Student: How can a small helical binder grip a site made mostly of strands, where oily side chains lie among charged and hydrogen-bonding ones? Our target is a DUF1934 domain-containing protein from Bacilli: MANESGKTVKIKLVSSIIPTEGELEQYEMWLEGSCVEKGNSHYLRYEEVQEDLQIQTTIKLNEANSFIMRKGGVNMRLPLNPDLRENGHYESPFGSLPLVTDTHQLAIEVVQSEKVSGQFKTHYDLIIGGNSVGHYKLDIQFTEV

The starting design is a 63-residue minibinder: SEDDIFELVEEALKSGNPEAVLFLAFVLERFLKELQGNGNGKKLKKKVIRYFFKLLKFLPRAQ

Here is the predicted structure of the unmutated complex.
Amino acid sequence: MANESGKTVKIKLVSSIIPTEGELEQYEMWLEGSCVEKGNSHYLRYEEVQEDLQIQTTIKLNEANSFIMRKGGVNMRLPLNPDLRENGHYESPFGSLPLVTDTHQLAIEVVQSEKVSGQFKTHYDLIIGGNSVGHYKLDIQFTEV
Amino acid sequence: SEDDIFELVEEALKSGNPEAVLFLAFVLERFLKELQGNGNGKKLKKKVIRYFFKLLKFLPRAQ
């Protein structure tokens, strides 16, 4: 089994959240991470610090279904499937908080000539307790260093 | 009561206690499920959703 077979990439991440009750929130981050191709999927991995917590993020890029998985300072999984609602979770000492995603857009472009580059765009509603709490947008661009 | 729950959420957000915030997120999640099956309380549901999102903002971002 090959470890660390990924390509080093620069990542630009733009997150937008339109709460069902509240104001638009948006942030942008520039990160360094890795991109690994496995089967018909690409996996982006990167680390970030949020509120002094170290978080490792893995994003599976697959046109049929993707996921966002974050571990460390947070432990959560958000599956993204444009064809049906999917169940995710947010782990806590009180148990697993159920999350449901209703994915409206899942767009993946990966170009692999001499170097890998790509874009991942998704729009989804985050559903908690049977109710949408916000519309989430994520736009990630990555380029091999 | 309902008002008591919202007061607890406000206190948790003010204190910044991560365990209290997360516990109340579970409480409000269950409350939303209960309200989903009931046609009553559209204003109450909006309030619960608003407070729930306040708790979510305090937790590490989902994305």

Tutor: It has to cover the oily surface without stranding polar groups. Every structure and outcome here is computed rather than measured, by comparing modelled interfaces. Each round alters the running best, and only predicted improvements carry forward.

Student: Any binding benefit from isoleucine 49 to proline?

Tutor: None. It's a large predicted liability. In the binder's third helix, Ile49 rests against target Glu21, Asn131 and Val133. With proline, no reliable bound arrangement emerges. Proline lacks the backbone hydrogen that a helix needs, so it probably distorts this segment.

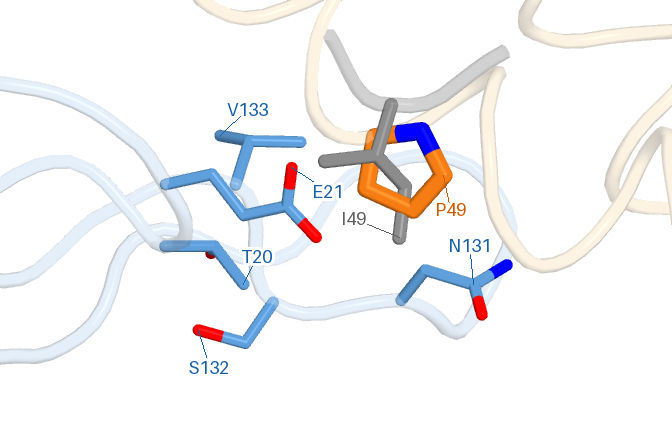
Isoleucine 49 to proline near target Glu21, Asn131 and Val133, with the old side chain gray, the new orange and target residues blue. Each close-up shows one of several predicted models, with close polar atoms joined by dashes; the description keeps to bonds found in a majority of the models.

Student: How would proline 60 to methionine change the interaction?

Tutor: It likely wouldn't change predicted binding. In the binder's tail, Pro60 touches target Ile55 and Val74, whereas methionine reaches Met76, Leu78, Leu126 and Tyr136. The binder's second helix loses some contacts, perhaps cancelling that gain.

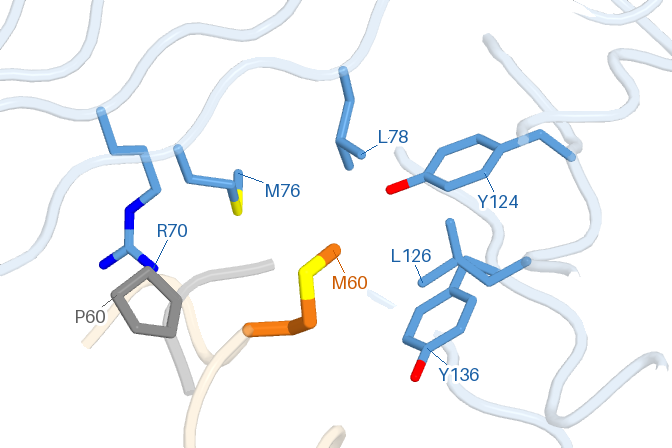
Proline 60 to methionine near target Met76, Leu78, Leu126 and Tyr136, with the old binder overlaid on the new pose.

Student: What's the binding verdict on lysine 57 to alanine?

Tutor: Unfavorable: weaker predicted binding. Lys57, on the third helix, forms a salt bridge with target Glu25. Alanine cannot pair charges, which may explain why this variant has no dependable placement.

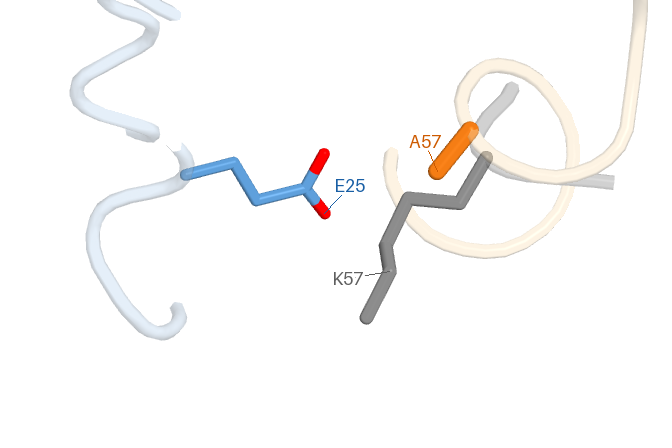
Lysine 57 to alanine beside target Glu25.

Student: Would swapping the running best for the glutamate 19 to aspartate variant improve our hit?

Tutor: No, it's predicted to be a lateral change. Both acids touch target Phe94 from the second helix, so the shorter one apparently suffices.

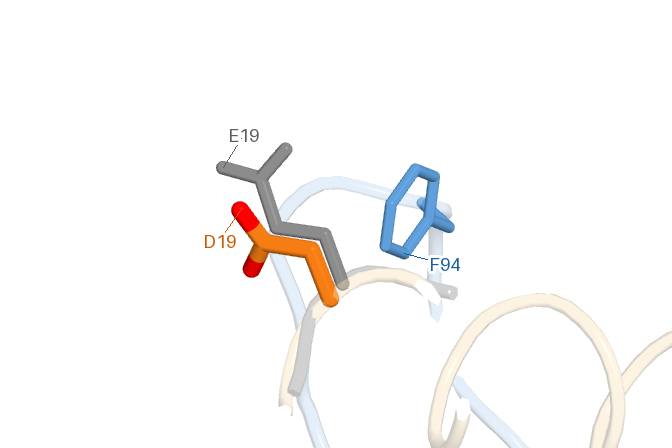
Glutamate 19 to aspartate beside target Phe94.

Student: Any binding benefit from phenylalanine 53 to tyrosine?

Tutor: Yes, a predicted benefit. This third-helix ring still lies against target Ile17, Pro19 and Glu25, and now hydrogen-bonds to Glu25. The added hydroxyl seems to suit a spot where oily surface meets an acid. Tyr53 joins the running best.

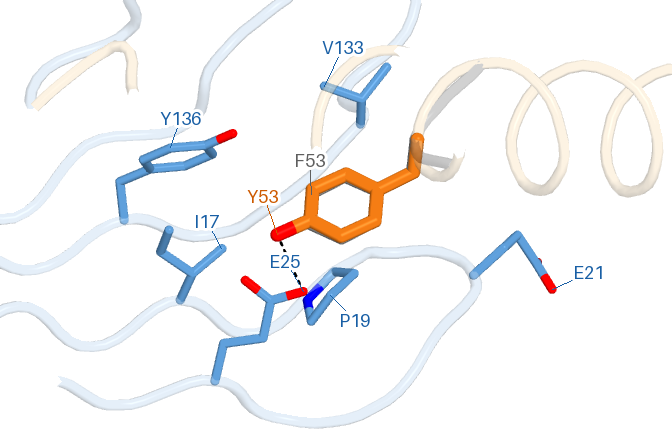
Phenylalanine 53 to tyrosine near target Ile17, Pro19 and Glu25.

Student: With Tyr53 in place, how would proline 60 to methionine change the interaction?

Tutor: It would greatly weaken it, by prediction. The residue leaves target Val74 for Met76, Leu126 and Tyr136, and the binder shifts. Its Leu56 gains packing, but contacts with target Phe94, Gly129 and Glu21 are lost. A substitution tolerated in one background can be costly in another.

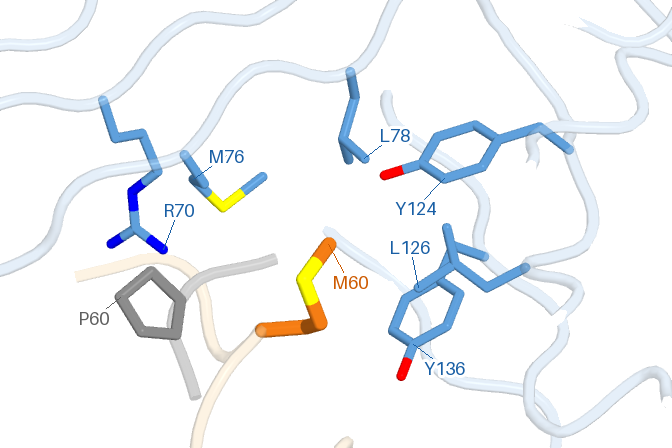
Proline 60 to methionine near target Met76, Leu126 and Tyr136, with the old binder overlaid.

Student: What's the verdict on tyrosine 53 to leucine?

Tutor: Unfavorable: weaker modelled binding. Leucine keeps target Pro19 but trades Ile17 and Glu25, hydrogen bond included, for Glu21 and Val133. Binder Ile49 also loses its packing. Oiliness alone seems a poor replacement for tyrosine's reach and hydroxyl.

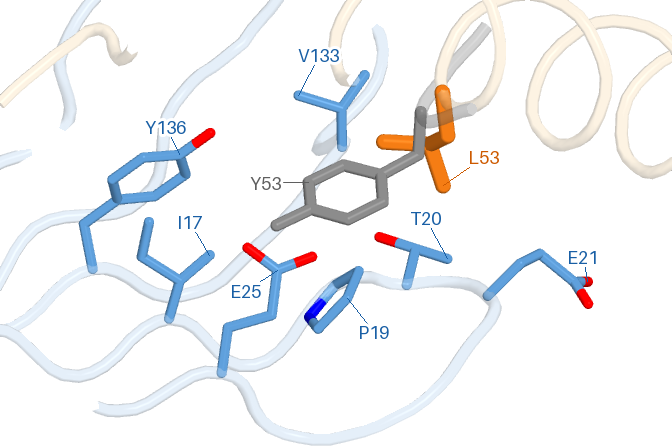
Tyrosine 53 to leucine near target Pro19, Glu21, Glu25 and Val133.

Student: Would the proline 60 to leucine variant improve our hit?

Tutor: No, a large predicted setback. Leucine exchanges target Val74 for Met76 and Tyr136. The third helix gains contacts, while the second loses some with target Phe94, Pro98 and Gly129. Proline's rigidity may help both helices sit well together.

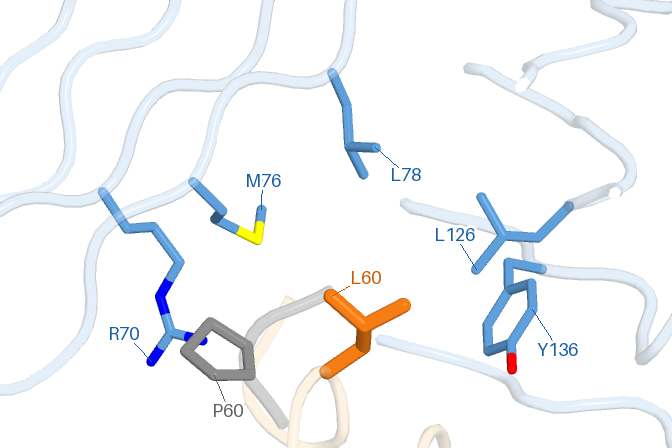
Proline 60 to leucine near target Met76 and Tyr136, with the old binder overlaid.

Student: Any benefit from arginine 61 to tryptophan?

Tutor: None. It's a predicted liability. In the tail, Arg61 makes a salt bridge with target Glu48 and hydrogen bonds with Tyr27 and Gln50. Tryptophan gives these up to lie against target Met76, Tyr90 and Leu99, and binder Gln63 loses hydrogen bonds too. The new packing apparently cannot repay the lost polar network.

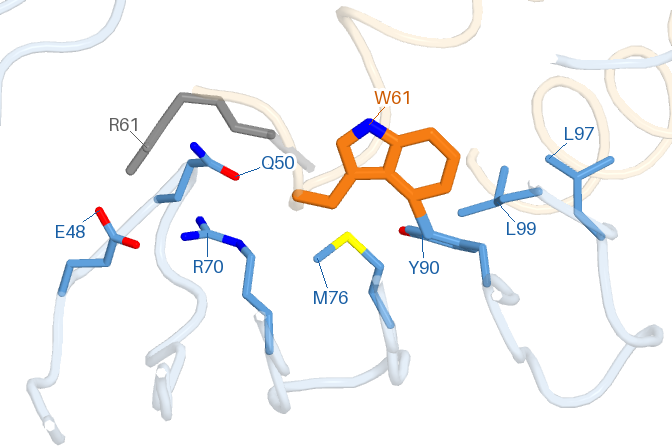
Arginine 61 to tryptophan near target Glu48, Gln50, Met76 and Tyr90.

Student: How would lysine 45 to histidine change the interaction?

Tutor: It is expected to weaken it sharply. Lys45, on the third helix, only grazes target Asn131, while histidine packs there and forms a hydrogen bond. However, binder Ile49 loses its contact with Asn131, and binder Gln63 loses hydrogen bonds to target Tyr124 and Lys137. The local contacts don't explain so large a drop.

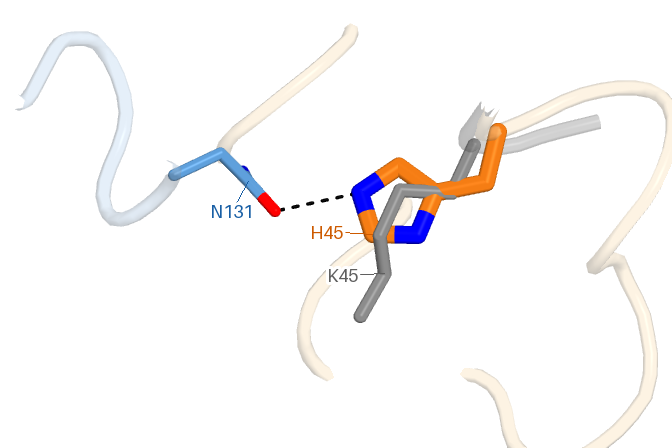
Lysine 45 to histidine beside target Asn131.

Student: What's the binding verdict on glutamine 63 to glutamate?

Tutor: Unfavorable: much weaker predicted binding. At the tail's tip, Gln63 hydrogen-bonds to target Ser15, Tyr124 and the Lys137 backbone, and nestles against Tyr136 and Leu138. Glutamate merely brushes target Ile68, Arg70 and Tyr124. Its side chain is charged and cannot donate hydrogen bonds, probably a poor match for this partly oily niche.

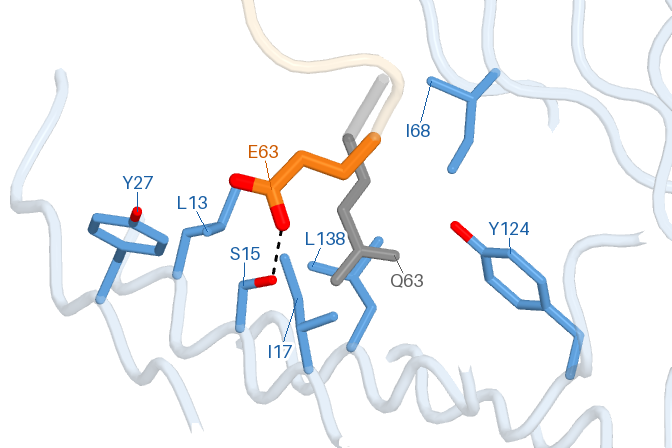
Glutamine 63 to glutamate near target Ser15, Tyr124 and Leu138.

Student: Would swapping in the alanine 62 to phenylalanine variant improve our hit?

Tutor: No, a predicted setback. The tail's Ala62 scarcely reaches the target, whereas phenylalanine meets target Met76, Tyr90, Leu99 and Leu126. Despite other gains, binder Phe26 comes away from target Phe94, Gly95 and Ser96. Fitting the bulky ring may unseat part of the second helix.

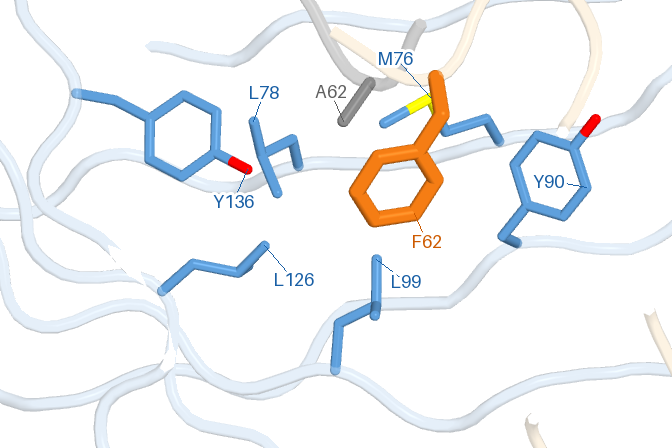
Alanine 62 to phenylalanine near target Met76, Tyr90, Leu99 and Leu126.

Student: Any binding benefit from alanine 62 to leucine?

Tutor: Yes, the predictions show one. Leucine fills out alanine's faint contact by reaching target Met76, Tyr90 and Leu126, while binder Phe26 keeps its partners. It seems large enough to engage this oily patch without the ring's disruption. Leu62 joins Tyr53 in the running best.

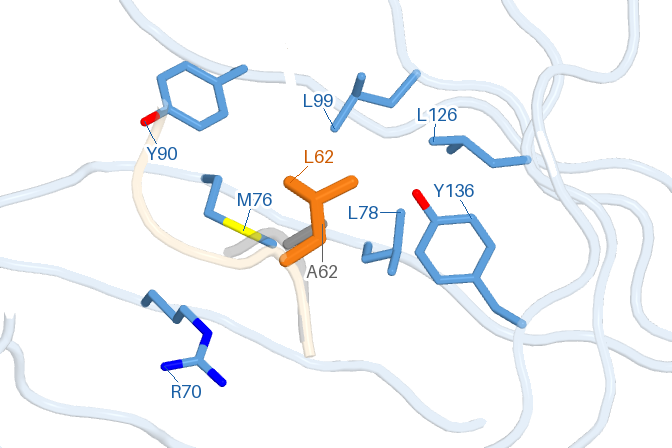
Alanine 62 to leucine near target Met76, Tyr90 and Leu126.

Student: On that background, how would proline 60 to methionine change the interaction?

Tutor: It would weaken modelled binding greatly. The residue again leaves target Val74, reaching Met76 and Tyr136 and making a backbone hydrogen bond to Arg70. Binder Tyr53 loses packing against target Glu25, as does binder Leu32 against target Ile128. As in earlier rounds, local gains seem to carry distant costs.

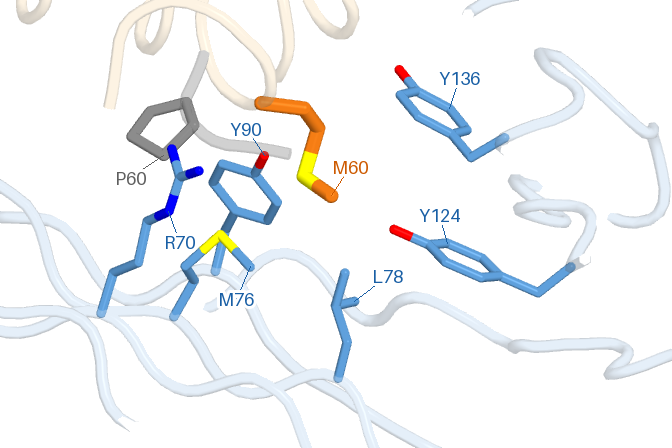
Proline 60 to methionine near target Arg70, Met76 and Tyr136, with the old binder overlaid.

Student: What's the verdict on leucine 22 to tyrosine?

Tutor: Indifferent: no real predicted change. From the second helix, leucine touches target Tyr90 and Ser92, and tyrosine adds Pro93 and Phe94. The contacts don't reveal why the wider coverage earns nothing. Leucine stays.

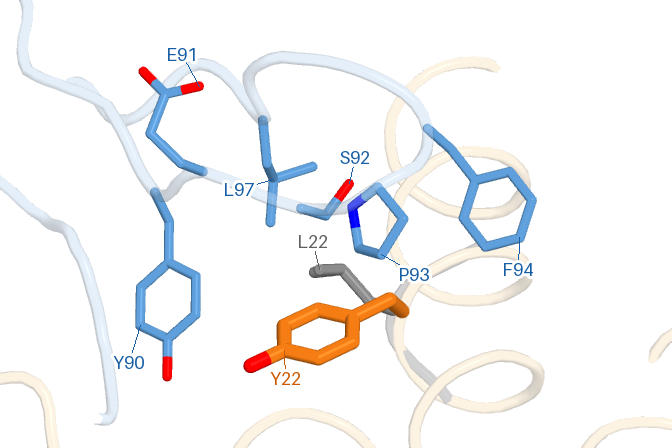
Leucine 22 to tyrosine near target Tyr90, Ser92, Pro93 and Phe94.

Student: Would the glutamate 29 to isoleucine variant improve our hit?

Tutor: No, a computed setback. Both second-helix residues touch target Leu97, Pro98 and Ile128, but isoleucine misses Gly129, which binder Leu32 also loses. A shorter, branched side chain may span this surface less well.

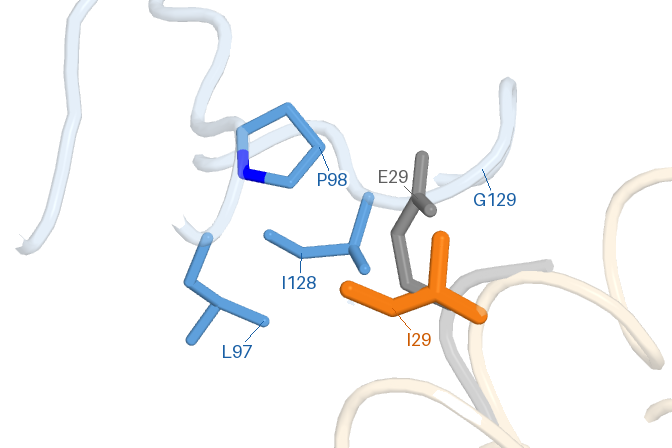
Glutamate 29 to isoleucine near target Leu97, Pro98, Ile128 and Gly129.

Student: Any binding benefit from arginine 50 to lysine?

Tutor: No benefit and no harm are predicted. Either residue lies against target Glu21 from the third helix, and the preserved positive charge may explain the tie. Arginine stays.

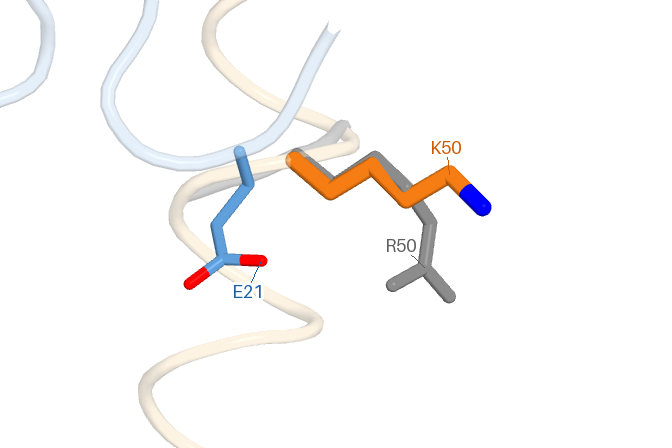
Arginine 50 to lysine beside target Glu21.

Student: Which design comes out best overall?

Tutor: The one combining phenylalanine 53 to tyrosine with alanine 62 to leucine. It is predicted to bind far better than the start, with a confidently modelled interface: SEDDIFELVEEALKSGNPEAVLFLAFVLERFLKELQGNGNGKKLKKKVIRYFYKLLKFLPRLQ

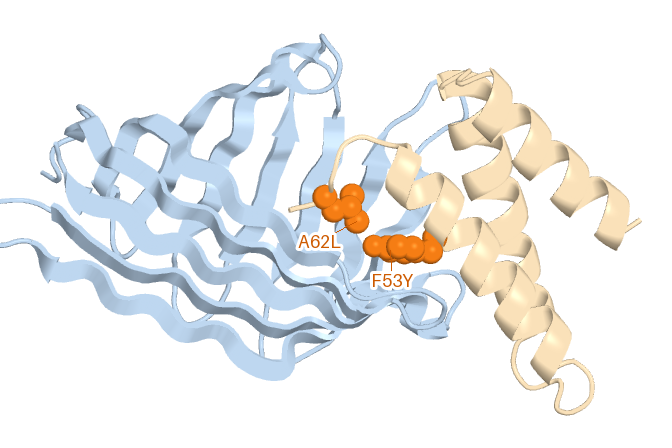
The final complex, with the target pale blue, the binder pale orange and the changed side chains, Tyr53 and Leu62, as orange spheres.

Student: So what does this target want from a binder?

Tutor: The predictions favor a tail with precisely matched chemistry: Pro60 by target Val74, Arg61 paired with target Glu48, a medium-sized oily residue at 62 against target Met76, Tyr90 and Leu126, and a neutral amide at 63 for target Ser15 and Tyr124. On the third helix, they favor Ile49 for packing, with Tyr53 and Lys57 both engaging target Glu25. On the second, Phe26 and the long Glu29 cover the surface around target Leu97, while positions 19 and 22, like 50, tolerate the substitutions tried.

They disfavor proline at 49, histidine at 45, isoleucine at 29, bulky rings at 61 or 62, an acid at 63, and replacing Pro60 once Tyr53 is present. Extra contact looks most useful when the rest of the interface stays seated.